# Interface swaps in a nanobody designed against a DUF718 protein

The target was a DUF718 domain-containing protein from Gammaproteobacteria.

Target sequence: MPHMNIVKFHVNPDNIDNFLDAFKNATLNQGQISAKLVQIAENKFCSIGLWESQSAMDEAMDDMISFLDTIRHMLITISEELGVTDPASGPVLIEHN

Starting nanobody, numbered sequentially along the chain: QVQLVESGGGLVQAGGSLRLSCAASGSISGIRYMGWYRQAPGKQRELVAVITSGGTAYYADSVEGRSTISSDNAKNTVYLQLSSLKPEDTAVYYCNALEPDYSQPMGLITYWGQGTQVTVSS

Co-folded model of the target and the binder:
């Protein structure tokens, strides 16, 4: 069953170009079908990953954390509770093509 | 749980130096990032410096060239050396730690210290 993950980021305005470059240079993980980065406000972005399965996504978690290492310093705090990332994930229940 | 305890703040004259310390205790093996934020009155809390568990350091532009973040893994302590201090550096400095939360991709558990005051007099 296909699975998707979503991560919201607030980016320091001084680092937006570097943030975009990090995503431009990233490659798909094993079992990742596609990845998109959406700008939802001036300094707010949402990454969207489509995965072959939940297990494929789970096996890639350490690789995603390694990617986070490269951008961590560019991120501003979203809230005291969330810190610098706001994640969600789930199975694809309905798809229209 | 993780506890963070800052020390080393105080009053210093412009051009002076301070070394801030942040000791981490509790279930600390999962911490990936430690760093320092600061908040001056009426301003938003801003990142000062961050260090990864692998030792890579990053600095905000406002303190680059005037600060060094380092870690002593044997003591589970992170240091921020501040030099050439300016009145603009006056703020409460907070230690921060982030730990991966494997319930979600790129999820994080966030820990804060109580803060230590740094006051730079002109």
């Amino acid at each position: 069953m296909p699975h998707m993950n979503i991560v919201k980021f607030h980016v320091n305005p001084d680092n937006i170009d570097n943030f975009l470059d990090a995503f431009k240079n990233a490659t798909l993980n094993q079992g990742q079908i596609s990845a998109k980065l959406v700008q939802i406000a001036e300094n707010k972005f949402c990454s969207i990953g489509l995965w072959e399965s939940q297990s494929a996504m789970d096996e890639a978690m350490d690789d995603m954390i390694s990617f986070l290492d490269t951008i961590r310093h560019m991120l501003i705090t979203i809230s005291e509770e969330l810190g610098v990332t706001d994640p969600a994930s789930g199975p694809v229940l309905i798809e229209h093509n | 749980q993780v506890q963070l305890v800052e020390s080393g703040g105080g009053l210093v004259q412009a051009g002076g130096s301070l070394r801030l310390s942040c000791a981490a205790s509790g279930s600390i093996s999962g911490i990936r990032y430690m760093g320092w934020y600061r908040q001056a009155p009426g301003k938003q809390r801003e990142l000062v410096a961050v260090i990864t568990s692998g030792g890579t350091a990053y600095y905000a532009d406002s303190v680059e060239g005037r600060s060094t973040i380092s870690s002593d893994n044997a003591k589970n302590t992170v240091y921020l050396q501040l030099s050439s201090l300016k009145p603009e550096d006056t703020a409460v400095y907070y230690c921060n730690a982030l730990e991966p939360d494997y319930s979600q991709p790129m999820g994080l558990i966030t820990y804060w210290g109580q803060g230590t005051q740094v006051t730079v007099s002109s």

All structures and effects on binding were computed, and none was tested experimentally.

## CDR1 and CDR3 against the target's helix and loop

In trial 1, Y33Q/T110K was predicted to be a large loss for binding. In the starting binder, Y33 of CDR1 lay against target L68, D69 and R72 and hydrogen-bonded to the side chain and backbone of D69, while T110 of CDR3 rested on target loop residue G83. The variant could not be placed reliably on the target, so its contacts were unknown. Losing the well-connected tyrosine was a plausible cause, but the swaps were not separated. The starting design remained the current lead.

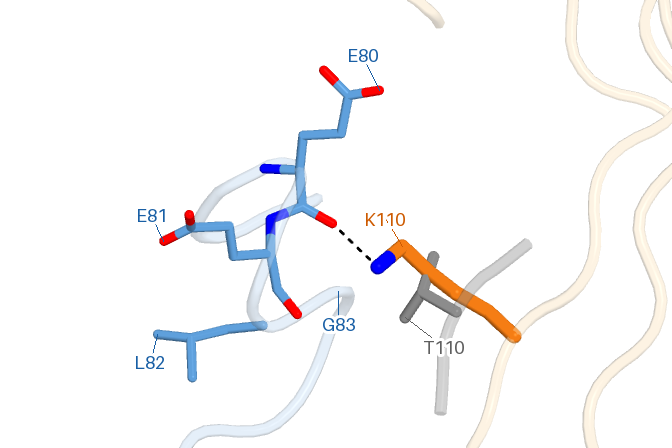
Binder swap T110K near target E80, E81, L82 and G83, with the old side chain in gray, the new one in orange and target residues in blue. Only one of the repeated predictions is pictured each time, with dashes for its possible hydrogen bonds; the discussion ignores those that don't recur across predictions.

The Y102R/M106F variant of trial 2 was predicted to bind better and became the current lead. Both swaps lay in CDR3. Binder R102 kept the tyrosine's contacts with target M61 and I65 and replaced its hydrogen bond to D62 with a salt bridge. Binder F106 occupied the methionine's hydrophobic site among target V7, F9, M64 and F67, retained the backbone hydrogen bond to T85, and also reached L68. Charge pairing, fuller packing or both could have accounted for the gain.

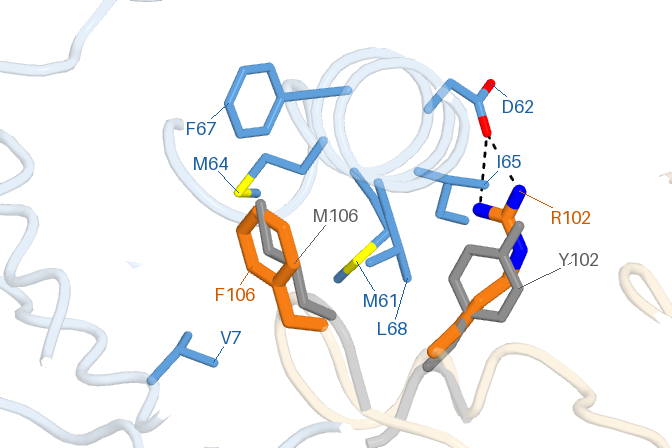
Binder swaps Y102R and M106F with target V7, M61, D62, M64, I65, F67 and L68.

With Y58F/L98Y in place in trial 3, the modelled binder plausibly bound the target worse, and the pair was set aside. In CDR2, binder F58 touched target H73 as the tyrosine had. In CDR3, binder L98 had rested on target R72, and Y98 extended to G83 and V84 as well. Although binder Q104 gained a hydrogen bond to the backbone of target A88, binder Y33 lost its contact with target L68 and its bond to the D69 side chain, and binder V50 parted from target H73.

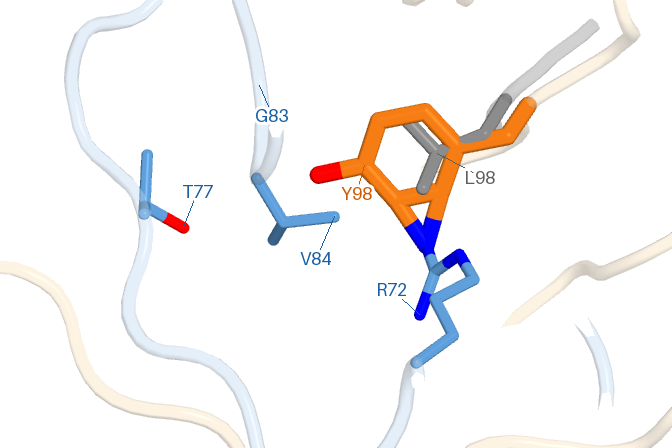
Binder swap L98Y with target R72, T77, G83 and V84.

In trial 4, L98F alone likely made the binder looser than the current lead, according to the prediction, and was not kept. Like the tyrosine, binder F98 added target G83 and V84 to its R72 contact, while binder Y33 again lost target L68 and binder V50 lost target H73. Binder R102 also left target M61. The repeated pattern suggested that a ring at position 98 gained local contacts by disturbing the packing around it.

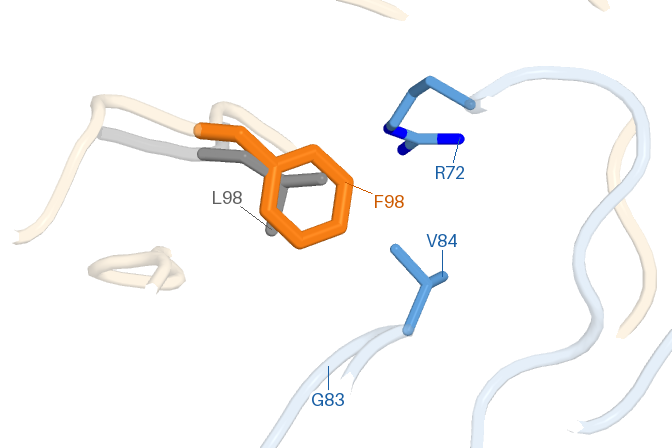
Binder swap L98F with target R72, G83 and V84.

For predicted binding, R32V/F106N in trial 5 was strongly detrimental and was rejected. Binder R32 in CDR1 had touched target I65 and formed a salt bridge with D69, and binder F106 had filled the hydrophobic site. No dependable arrangement of the complex emerged. Valine cannot form a salt bridge, and a small polar amide is a poor match for nonpolar surroundings, so either swap could have been responsible.

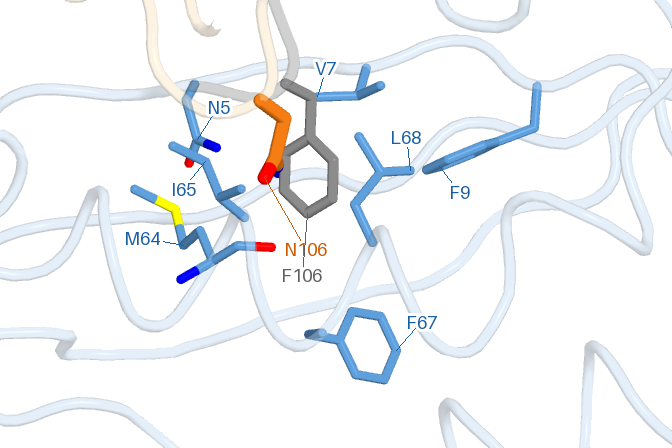
Binder swap F106N with target N5, V7, F9, M64, I65, F67 and L68.

The R32W/T110L variant of trial 6 was expected to bind far less tightly than the current lead, which was retained. Binder W32 lay against target I65, D69 and R72 without the salt bridge, and neighboring binder Y33 lost its hydrogen bonds to target D69 and its contact with L68. Binder L110 touched target L82 and G83 but lacked the hydroxyl that, in the current lead, bonded to the L82 backbone. Both swaps traded polar interactions for packing, apparently an unfavorable exchange overall.

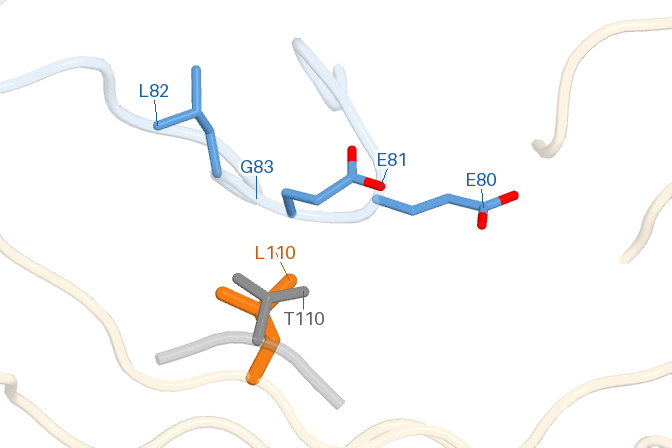
Binder swap T110L with target E80, E81, L82 and G83.

In trial 7, T110Y alone was a large computed loss for binding and was discarded. Binder Y110 stayed on target G83 but hydrogen-bonded to the backbone of V84 in place of L82. Binder W112 lost its bond to the backbone of target E80, and binder L108 and Y33 lost their contacts with target T85 and L68, respectively. The broad, rigid ring may have unsettled the way CDR3 lay along the target loop.

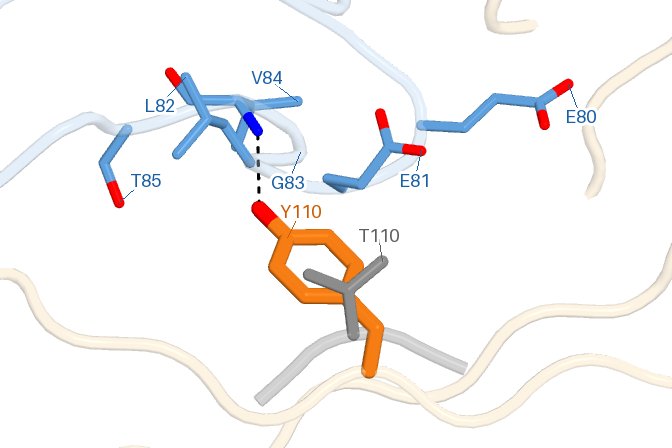
Binder swap T110Y with target E80, E81, L82, G83, V84 and T85.

## The surface around target R72

The Y33R/Y58D variant of trial 8 was predicted to bind far worse and was dropped. Binder R33 gave up the tyrosine's contacts with target L68 and D69, stayed against R72, and bonded to the backbone of R72 and L75. Binder D58 left target H73 for hydrogen bonds to N12 and N15. Target R72 also lost its bond to binder Y37 and came close to the like charge of binder R32. These changes suggested a shifted interface with excess positive charge around the target arginine.

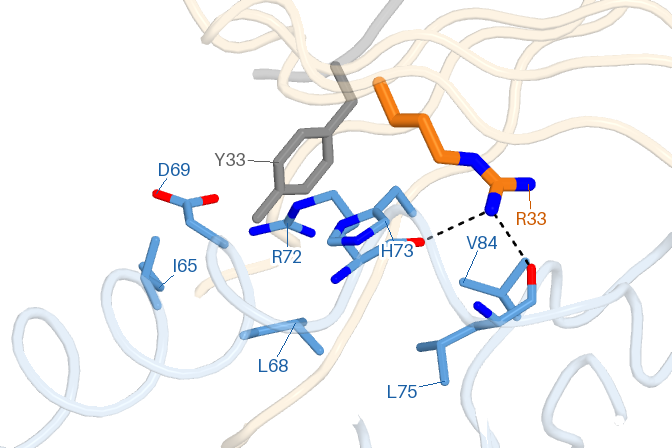
Binder swap Y33R with target I65, L68, D69, R72, H73, L75 and V84.

With L98D in place in trial 9, the modelled binder plausibly bound the target better, and it became the current lead. Where the leucine had only rested against target R72, binder D98 formed a salt bridge, and binder N96 gained a hydrogen bond to the same arginine. Binder L108 lost its contact with target T85, and binder T110 its bond to the target L82 backbone. Because this swap came alone, it supported the inference that a compact acid suited R72 better than leucine or either aromatic residue.

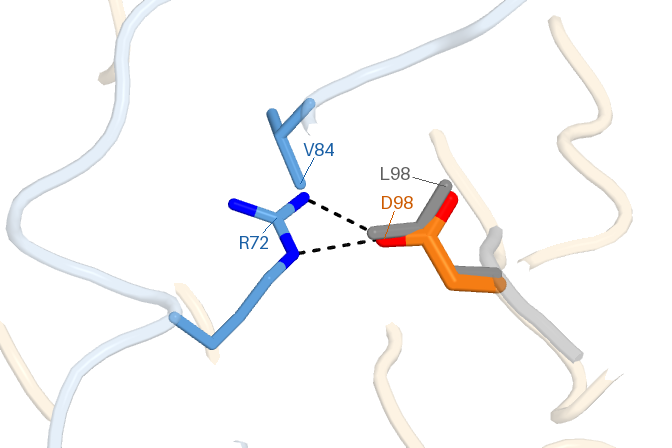
Binder swap L98D with target R72 and V84.

## CDR2 and the length of CDR3

In trial 10, Y58L/G107P was predicted to make the binder much looser than the current lead and was not kept. Binder L58 preserved the contact with target H73. Binder G107 in CDR3 had only grazed target T85 and P87, whereas the proline packed against P87. Some hydrogen bonds involving backbone appeared elsewhere, but binder N96 lost its bond to target R72, and binder R102 and Q104 lost target I65 and P87, respectively. Proline may have restricted a conformation open to glycine, though its effect was not isolated.

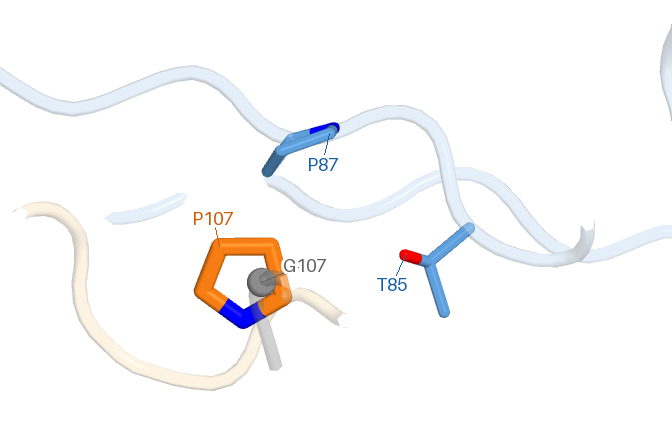
Binder swap G107P with target T85 and P87.

For computed binding, R102Y/G107T in trial 11 was detrimental, and the current lead stood. The restored binder Y102 touched target M61 and I65 but could not replace the arginine's salt bridge to D62. Binder T107 made fuller contact with target P87 than glycine had. The result was consistent with a useful charge pair at position 102, although removing the glycine could also have carried a cost.

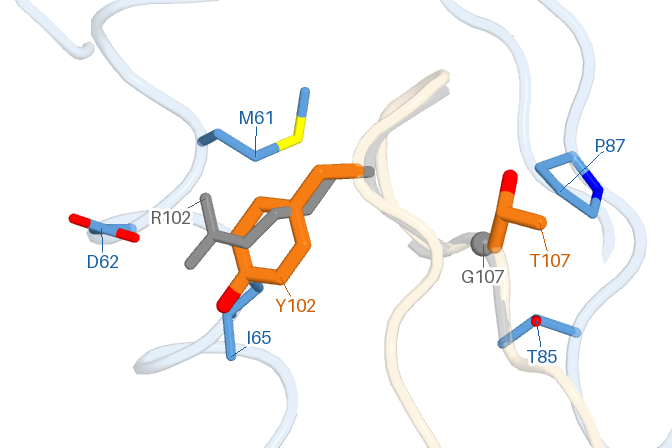
Binder swaps R102Y and G107T with target M61, D62, I65, T85 and P87.

The Y58Q/T110R variant of trial 12 was expected to bind about as well as the current lead and did not replace it. Binder Q58 stayed on target H73 and added hydrogen bonds to R72 and the backbone of H73 and L75. Binder R110 stayed on target G83 and bonded to the E80 backbone. In exchange, binder Y37 lost its bond to target R72, and binder L47 and V50 left target H73. Gains and losses may have cancelled, and a long, flexible side chain at position 110 appeared tolerable in this pairing.

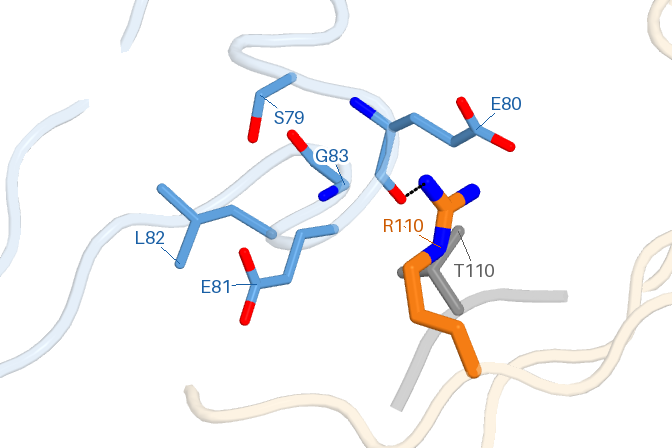
Binder swap T110R with target S79, E80, E81, L82 and G83.

In trial 13, P100I/T110S was a predicted gain for binding, and the variant became the current lead. Binder I100 in CDR3 contacted target I65, as the proline had. Binder S110 only brushed target E80, L82 and G83, where threonine had packed against G83. Binder R102 lost target I65, and binder W112 lost its bond to the target E80 backbone. The contacts did not explain the improvement, and neither swap could be credited alone.

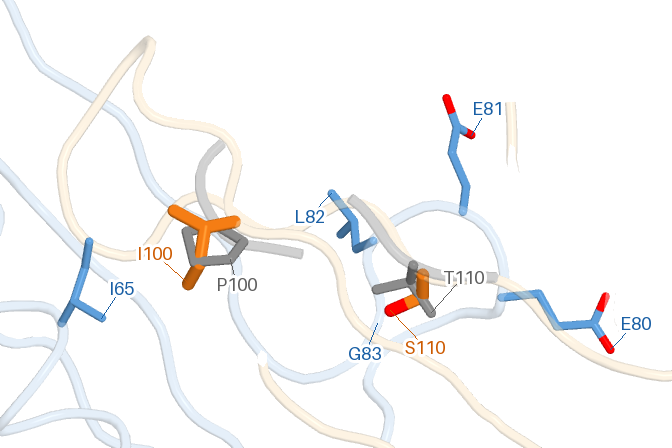
Binder swaps P100I and T110S with target I65, E80, E81, L82 and G83.

## The helical face from target I65 to H73

The Y33W/Y58Q variant of trial 14 was modelled as a worse binder and was dropped. Binder W33 retained the packing against target L68, D69 and R72 and the bond to the D69 side chain, but not the bond to its backbone. Binder Q58 added a hydrogen bond to its contact with target H73, while binder L108 lost target L68. Since Y58Q had earlier been part of a neutral pair, the tryptophan was the likelier cause, perhaps because it could not reproduce the bonding of the tyrosine hydroxyl.

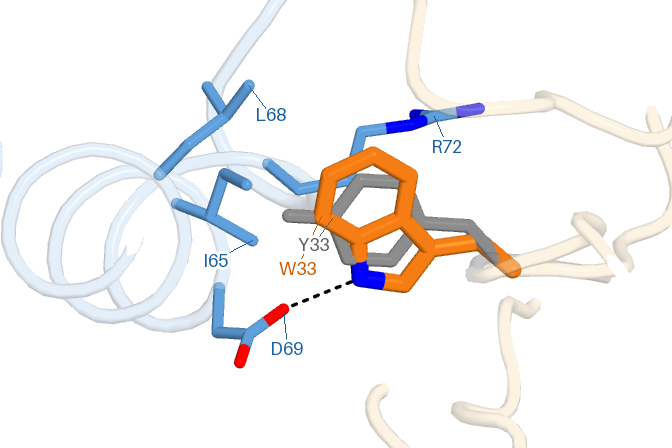
Binder swap Y33W with target I65, L68, D69 and R72.

With Y58L/I100F in place in trial 15, the binder was predicted to hold the target far worse, and the current lead was retained. Binder L58 still touched target H73, and binder F100 added target L68 to the existing I65 contact. Nothing in these contacts accounted for so large a decline. Y58L had also accompanied the large loss in trial 10, which raised suspicion without separating it from I100F.

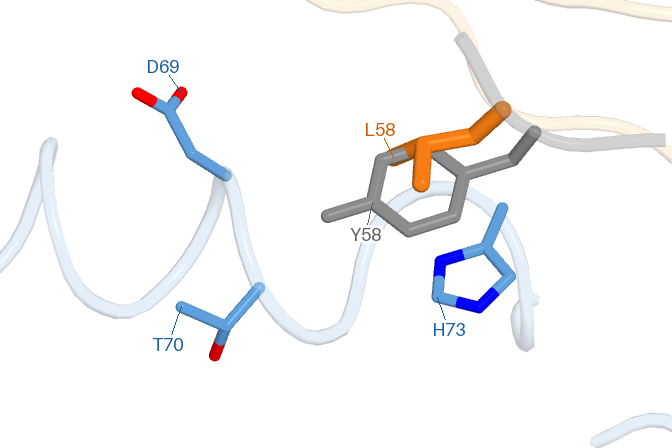
Binder swap Y58L with target D69, T70 and H73.

In trial 16, V50L left the modelled binder neither clearly tighter nor looser and was not carried forward. The longer CDR2 side chain kept the valine's contact with target H73 and also reached R72, while binder framework residue R45 lost its salt bridge to target E80. The site seemed to accept a slightly larger aliphatic residue without net benefit.

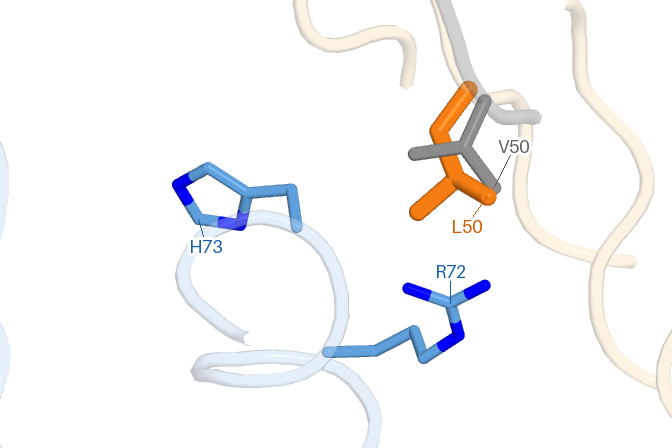
Binder swap V50L with target R72 and H73.

For predicted binding, N96R/I100Y in trial 17 was strongly detrimental and was rejected. Binder N96 had hydrogen-bonded to target R72. Its replacement bonded to target T77 instead and put a positive charge beside R72. Binder Y100 broadened the contact with target I65 to include M61 and L68. Charge repulsion was a reasonable explanation, but a ring at position 100 had also featured in the large loss of trial 15 and may have contributed.

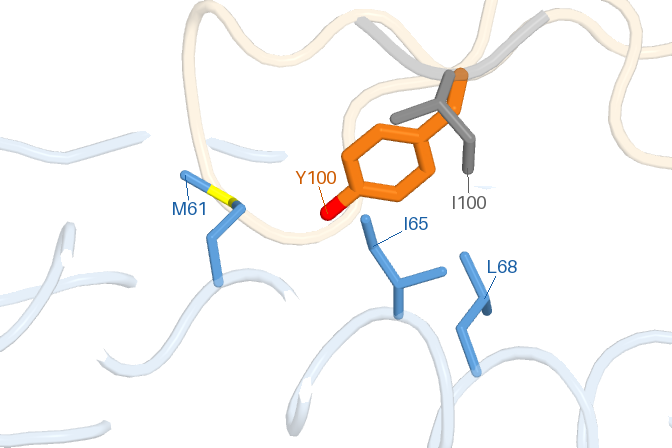
Binder swap I100Y with target M61, I65 and L68.

## The whole interface

The best design was that of trial 13, which carried L98D/P100I/Y102R/M106F/T110S, all in CDR3. It was predicted to bind far better than the starting nanobody, and its interface was modelled with confidence.

Final sequence: QVQLVESGGGLVQAGGSLRLSCAASGSISGIRYMGWYRQAPGKQRELVAVITSGGTAYYADSVEGRSTISSDNAKNTVYLQLSSLKPEDTAVYYCNADEIDRSQPFGLISYWGQGTQVTVSS

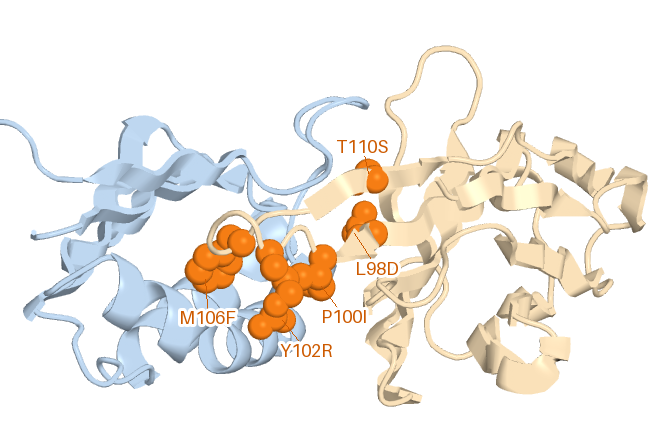
The final complex, with the target in pale blue, the binder in pale orange and the side chains that differ from the start as orange spheres.

The predictions favored a binder that combined hydrophobic packing with matched charges. Binder F106 filled the site formed by target V7, F9, M64, F67 and L68, with binder P105 and L108 packing alongside and Q104 bonding to the target strand at A88 and S89. Binder R32, R45 and R102 paired with target D69, E80 and D62, respectively. Target R72 was best served by an aspartate at binder position 98, the only gain traced to a single swap, with hydrogen bonds from binder Y37 and N96. The favored binder also kept Y33 against target D69, Y58 against target H73 and glycine at 107, and combined isoleucine at 100 with serine at 110, although these preferences rested on paired swaps.

The predictions disfavored aromatic rings at binder position 98 and tyrosine at 110. Less directly, they argued against rings at 100, a small polar residue at 106, loss of the polar contacts to target D69, and positive charge near target R72. Added contact alone was a poor guide, since larger side chains often reached more of the target while predicted binding declined.